Interviewer: Which surface of the target does the binder cover?

Designer: The target is a minor tail protein from Caudoviricetes, the tailed phages. The binder, a nanobody, covers a strand near its N-terminus, a neighbouring helix, and a stretch of loop and short helix.

Interviewer: Here is the target: MGTSKQFSTTVPIEPDADIEAARWLARESFERTADNRGMKIHDYTETIVPAADIPPKMGEHLPLPIDAYVWYRFTAVGRVDDDLAAWFTAESQHRNEVNAHAKSV

And the starting nanobody: QLQLVESGGGLVQPGGSLRLSCEASGFTGSEAVLYWYRQAPGKQRELVAFIFNVGWTVYADSVKGRFTISRDNAKNTVYLQMNSLRPEDTAIYYCVTYVRVSGPYLEYWGKGTPVTVSS

Modelled complex:
Amino acid sequence: MGTSKQFSTTVPIEPDADIEAARWLARESFERTADNRGMKIHDYTETIVPAADIPPKMGEHLPLPIDAYVWYRFTAVGRVDDDLAAWFTAESQHRNEVNAHAKSV
Amino acid sequence: QLQLVESGGGLVQPGGSLRLSCEASGFTGSEAVLYWYRQAPGKQRELVAFIFNVGWTVYADSVKGRFTISRDNAKNTVYLQMNSLRPEDTAIYYCVTYVRVSGPYLEYWGKGTPVTVSS
């Protein structure tokens, strides 16, 4: 029984590339998935994964060899909290109101 | 538990199109790099395309310009749009992912969806 769950994704970044787009997309992905589970995302961190830990097939057909990239792993924690419980209640009411409106049209 | 379910395969004439889907369940969306592999009868399995969770895509040379991989995070589904199909694209298509929670990356496979390109 867990009210929290670790979210992570690992992506290759070319040398000298701007990592900010990858950071934004990883956060967006975590938040979208967490919403489906009734969670909020907390505690963003990032680490570098050594190329030796990357399965060769994960990087197959990339333009550069696996060890030419910096492999970043973005991590966050999803949690269910008091505000989230209130959110679920409001979302349920919103869904009911939309359905009632659709019937009256 | 983690499951991958492919769909959308079938019989099509050369030059035709098909759209494959891979629905993932039990994934958090983390580490879910989704790959399409294919295996023709009597041949070794080969990579077709893959997409990172952040939306970046990679294609095998044999399908570049003809196939497009995409994802819908809200549905936790990855698609493979296959255009200008050729008889050599005939194969069972599998979706595959690698997941790492705390240990090494673990490999998960779907059951596959057959595609036949024939006159």

What are the outcomes based on?

Designer: Every structure and every effect on binding is computed by a prediction model, and none is measured. Each round is compared with the parent, the best design so far.

Interviewer: I only have budget for variants that improve binding. Do T to H at position 28, E to S at 31 and R to V at 100 qualify?

Designer: They don't; predicted binding goes down. In the parent, binder E31 hydrogen-bonds to target S8 and forms a salt bridge with target R73. Binder R100 makes a backbone hydrogen bond to that arginine despite their like charges, while T28 is peripheral. The variant has no reliable pose, so the cause is unclear.

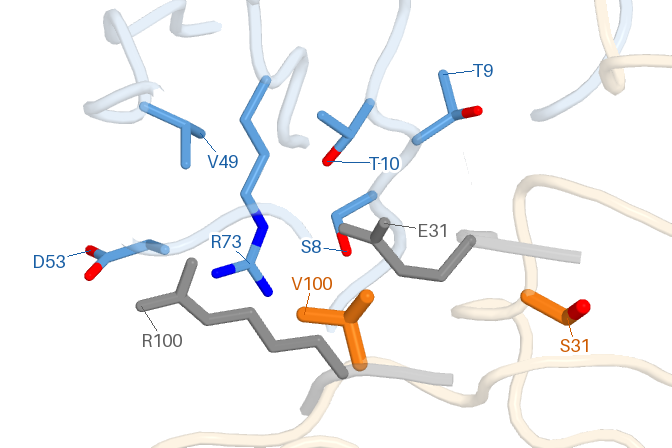
E to S at 31 and R to V at 100 on the parent's pose near target S8 and R73, with old side chains gray, new ones orange and target residues blue. Dashes in these pictures mark polar contacts in a single prediction; a bond that most other predictions lack is treated as absent in the text.

Interviewer: If the binder carried S to N at position 30, E to D at 31 and N to T at 53, would binding get stronger?

Designer: Yes, it is predicted to get much stronger, and this becomes the parent. In CDR1, S30 rested against target F7 and S8, whereas the amide-bearing N30 hydrogen-bonds to target Q6 and S8, backbones included. Binder D31 gives up the salt bridge and makes a backbone bond to target T9, while binder G29 takes over backbone pairing with S8. In CDR2, T53 adds a hydrogen bond to target T9. Together they seem to fit the strand better.

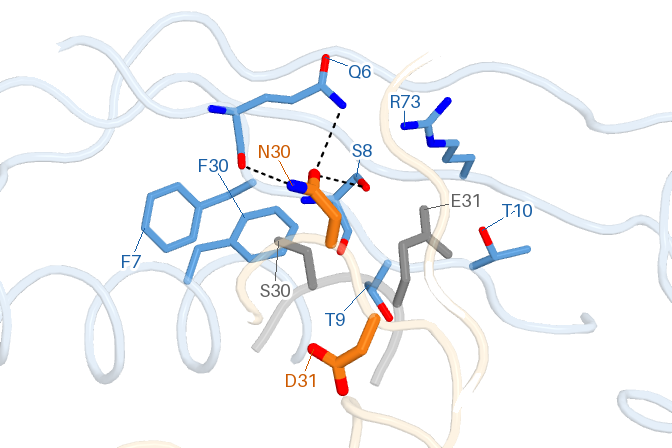
S to N at 30 and E to D at 31, with target Q6, S8, T9 and R73.

Interviewer: What's the effect of G to L at position 29, A to Y at 32 and V to T at 54?

Designer: Strongly negative in the prediction, with no dependable pose. Binder V54 sits against target V11, L25 and A26, a nonpolar patch that may suit a hydroxyl poorly. The larger residues at 29 and 32 could also crowd the target strand.

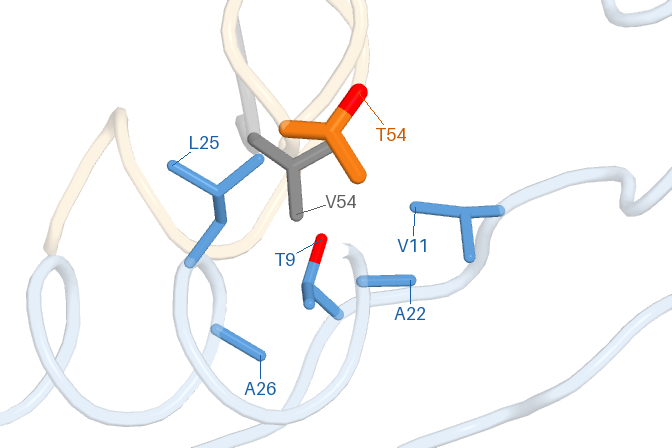
V to T at 54 on the parent's pose, with target V11, L25 and A26.

Interviewer: Do Y to W at position 35, V to I at 101 and E to D at 107 earn a place in my budget?

Designer: No, computed binding drops sharply, and the pose is uncertain. Binder Y35 hydrogen-bonds to the backbone of target K57 and M58, which the bulkier tryptophan, lacking a hydroxyl, may not manage. The CDR3 mutations look milder, though V101 makes backbone bonds to target Q6 and R73.

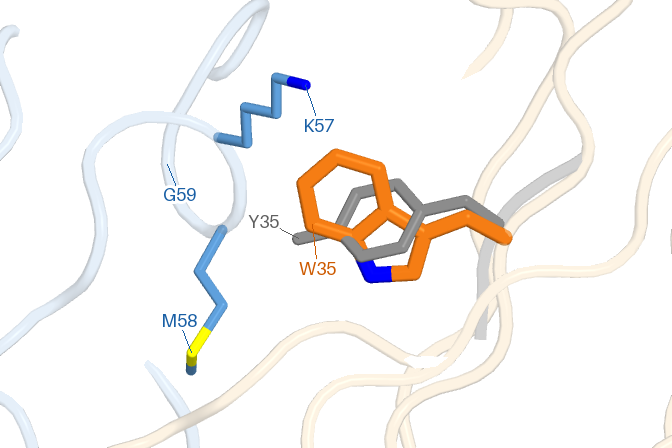
Y to W at 35 on the parent's pose, with target K57, M58 and G59.

Interviewer: Would Y to L at position 35, Y to D at 98 and Y to F at 105 strengthen binding?

Designer: No, it is expected to weaken greatly. In the parent's CDR3, Y98 lies against target P55, K57 and M58, and Y105 hydrogen-bonds to target T10. The variant can't be placed confidently, but losing the rings at 35 and 98 and the hydroxyl at 105 plausibly costs both packing and hydrogen bonding.

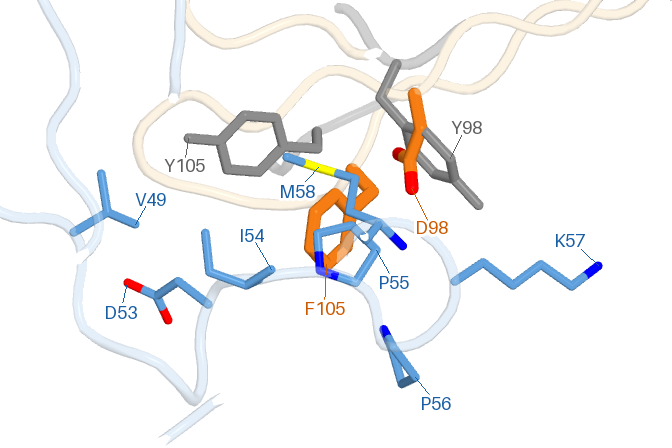
Y to F at 105 and Y to D at 98 on the parent's pose, with target I54, P55, K57 and M58.

Interviewer: What's the effect of G to T at position 29, Y to F at 35 and F to S at 50?

Designer: Negative, by a wide predicted margin. Binder F35 keeps the ring but lacks the hydroxyl, S50 removes the ring that met target L62, and T29 may disturb pairing with target S8. Without a trustworthy pose, any of these could be responsible.

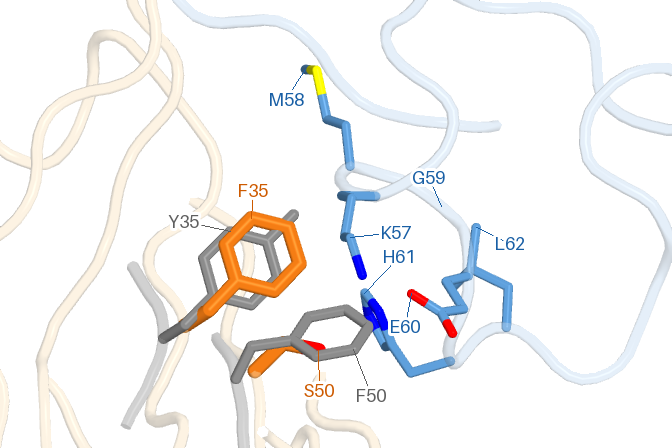
Y to F at 35 and F to S at 50, with target K57 through L62.

Interviewer: Does F to K at position 50, alone, qualify as an improvement?

Designer: It doesn't; modelled binding falls. The lysine trades packing against target L62 for hydrogen bonds to the backbone of target K57, M58 and E60, and binder Y37 gains contacts nearby. However, binder N30, D31 and Y35 lose hydrogen bonding. The new polar contacts apparently don't repay those losses and the cost of stripping water from a charge.

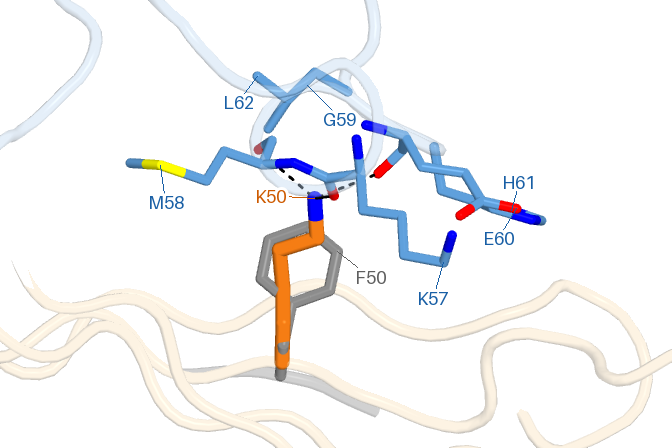
F to K at 50, with target K57, M58, E60 and L62.

Interviewer: With V to I at position 33, F to I at 52 and V to S at 58, would binding get stronger?

Designer: No, it is predicted to weaken. Binder I33 only grazes the target, as valine did. Binder I52 keeps target P12 but exchanges L62 for V11, and binder S58 lets go of target H61. Although binder Y35 and Y37 now reach H61, Y35 loses its packing against target M58, and V54 against target A26. That suggests a looser hydrophobic fit.

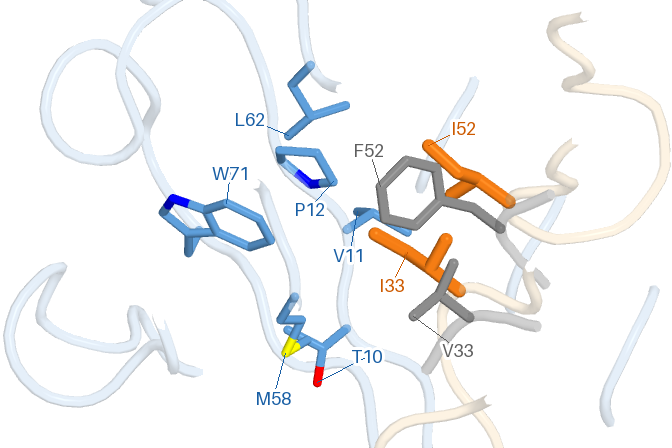
F to I at 52 and V to I at 33, with target V11, P12, M58 and L62.

Interviewer: What's the effect of Y to M at position 35, F to Y at 50 and V to K at 54?

Designer: Very negative, as computed, and no pose is convincing. Methionine can't reproduce the hydroxyl bonds of binder Y35, and K54 would bring a charge into the target's nonpolar patch. The contribution of Y50 can't be separated out.

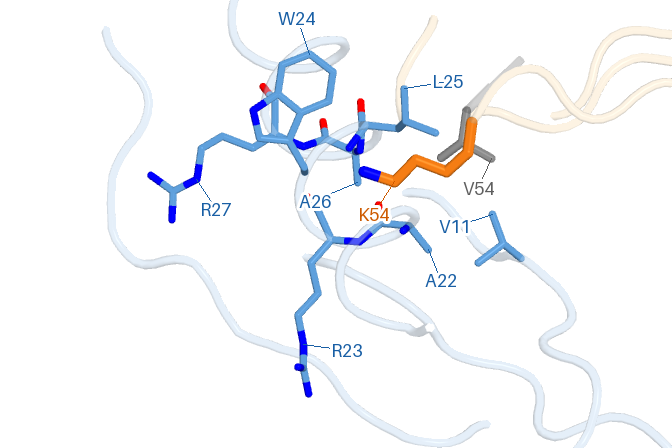
V to K at 54 on the parent's pose, with target V11, L25 and A26.

Interviewer: Are F to N at position 27, G to N at 29 and R to Y at 100 worth my budget?

Designer: No, predicted binding goes far down. Binder N27 loses the ring's contact with target K5 and F7, N29 no longer pairs with target S8, and neighbouring N30 and D31 lose hydrogen bonds to the strand. Binder Y100 still touches target R73 and removes the like charge, but the backbone bond goes too. CDR1 appears to lose much of its grip.

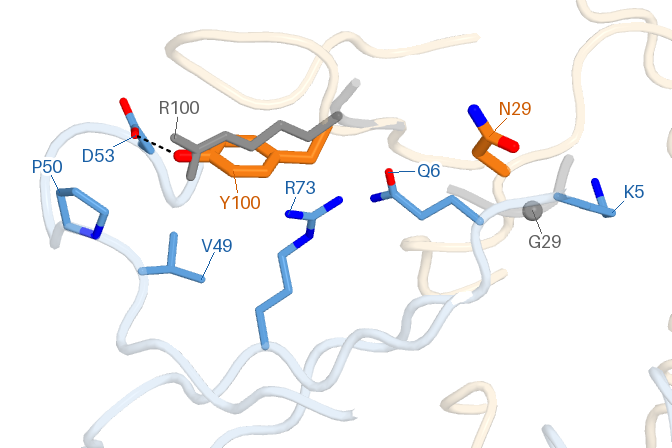
G to N at 29 and R to Y at 100, with the parent laid onto the new pose near target K5, Q6 and R73.

Interviewer: If the binder carried A to T at position 32, would it bind more strongly?

Designer: Yes, according to the prediction, and this is the new parent. Alanine touched target T10; threonine keeps that contact and also reaches target M58, while binder F27 picks up target R37. A modestly larger side chain probably fills space between the strand and the short helix.

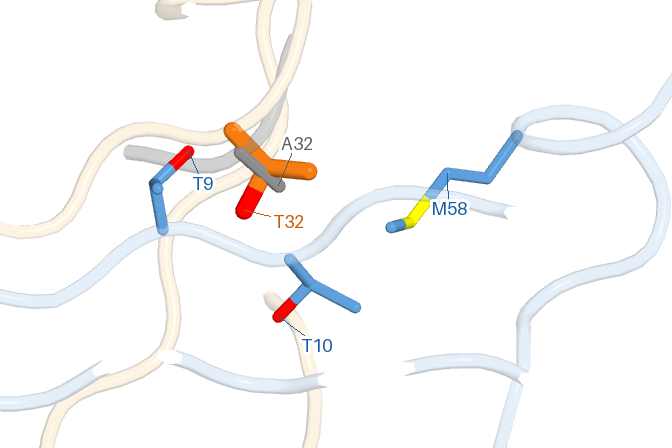
A to T at 32, with target T9, T10 and M58.

Interviewer: What about F to Y at position 27, V to W at 54 and Y to V at 98?

Designer: Negative, heavily so in the model, with the pose unresolved. Binder W54 may be too large for the patch around target L25, and V98 too short to span target P55, K57 and M58. Their presence obscures any effect of Y27.

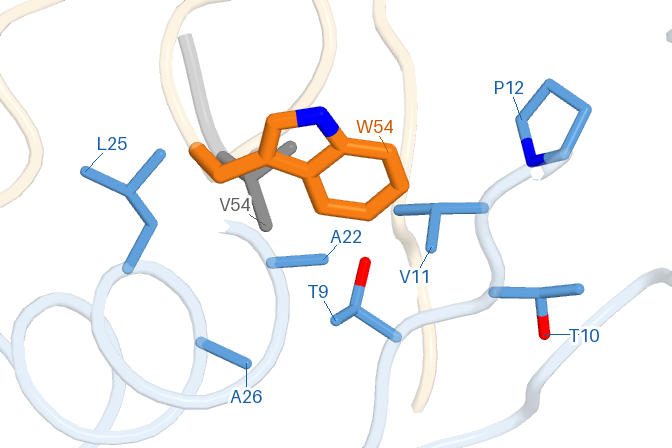
V to W at 54 on the parent's pose, with target V11, L25 and A26.

Interviewer: Do G to A at position 29, V to Y at 54 and Y to M at 98 make the cut?

Designer: They don't; expected binding falls steeply. There is no reliable pose to inspect, but binder position 54 again gains a large ring while 98 loses one. Even alanine at 29 might restrict the backbone shape that pairs with target S8.

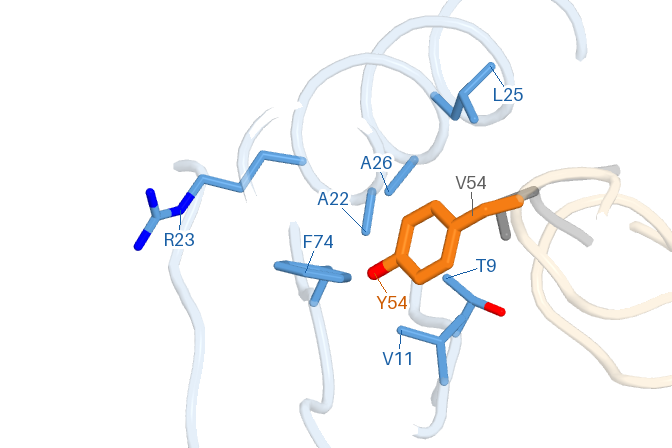
V to Y at 54 on the parent's pose, with target V11, A22, L25 and A26.

Interviewer: Would G to E at position 29, Y to K at 35 and V to K at 54 tighten binding?

Designer: No, it is predicted to be far weaker, and the binder's placement is doubtful. Charged residues replace the strand-pairing glycine, the tyrosine against target M58 and the valine in the nonpolar patch, where they are probably costly to bury.

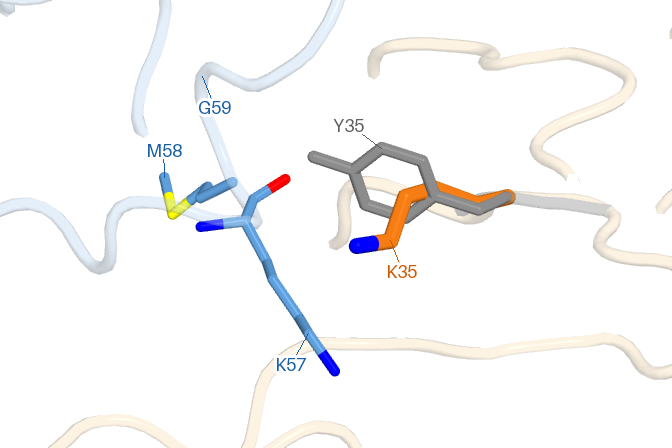
Y to K at 35 on the parent's pose, with target K57, M58 and G59.

Interviewer: What's the effect of F to Y at position 27, D to E at 31 and F to M at 50?

Designer: Positive in the prediction, so this becomes the parent. Binder Y27 keeps target R37 and leaves K5 and F7 for T33 on the helix. Binder D31 was by now only brushing the strand, and E31 restores the backbone bond to target T9. Binder M50 touches target L62 more lightly than phenylalanine did. Elsewhere, binder Y35 loses its bond to target K57, but framework Y37 gains packing and a hydrogen bond with target H61. No single mutation can take the credit.

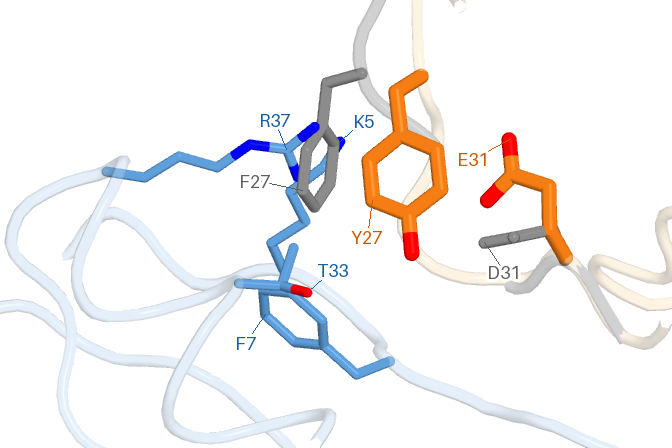
F to Y at 27 and D to E at 31, with target K5, F7, T33 and R37.

Interviewer: Do G to K at position 29, V to E at 58 and Y to D at 98 qualify for the budget?

Designer: No, computed binding goes down a long way, leaving no credible pose. Binder V58 was only at the fringe of target H61 and L62, so likelier causes are the lost ring at 98 and disturbed strand pairing at 29.

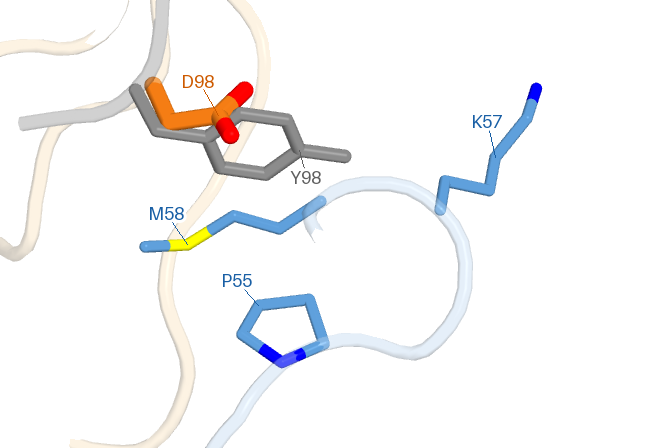
Y to D at 98 on the parent's pose, with target P55, K57 and M58.

Interviewer: Which design is best overall?

Designer: The one carrying Y27, N30, T32, M50 and T53, with position 31 back at its starting glutamate. It is predicted to bind far better than the start, and its modelled interface is confident.

Its sequence is: QLQLVESGGGLVQPGGSLRLSCEASGYTGNETVLYWYRQAPGKQRELVAMIFTVGWTVYADSVKGRFTISRDNAKNTVYLQMNSLRPEDTAIYYCVTYVRVSGPYLEYWGKGTPVTVSS

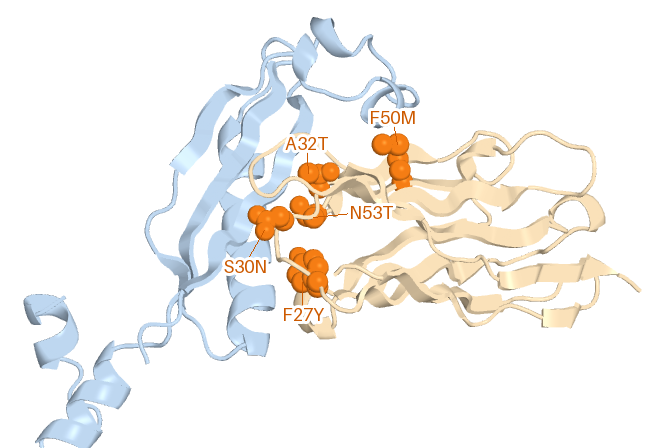
The whole final complex, with the target pale blue, the binder pale orange and side chains that differ from the start as orange spheres.

Interviewer: What does this target want from a binder?

Designer: The predictions favor hydrogen bonding along the target strand from Q6 to T10. On the binder, that means glycine at 29, asparagine at 30 and threonine at 53, supported by backbone bonds from 31, 100 and 101. Threonine at 32, the only gain isolated to one mutation, links that strand to target M58.

They also favor binder tyrosines at 35, 98 and 105 around target M58, an aromatic ring at 27 against the helix, and a small nonpolar valine at 54 against target V11, L25 and A26. At binder position 50, phenylalanine and methionine are accommodated, while lysine is unfavorable.

They argue against adding a side chain at 29, replacing those tyrosines, or putting bulk or polarity at 54. Those mutations always came with others, so each warning is an inference from combined changes.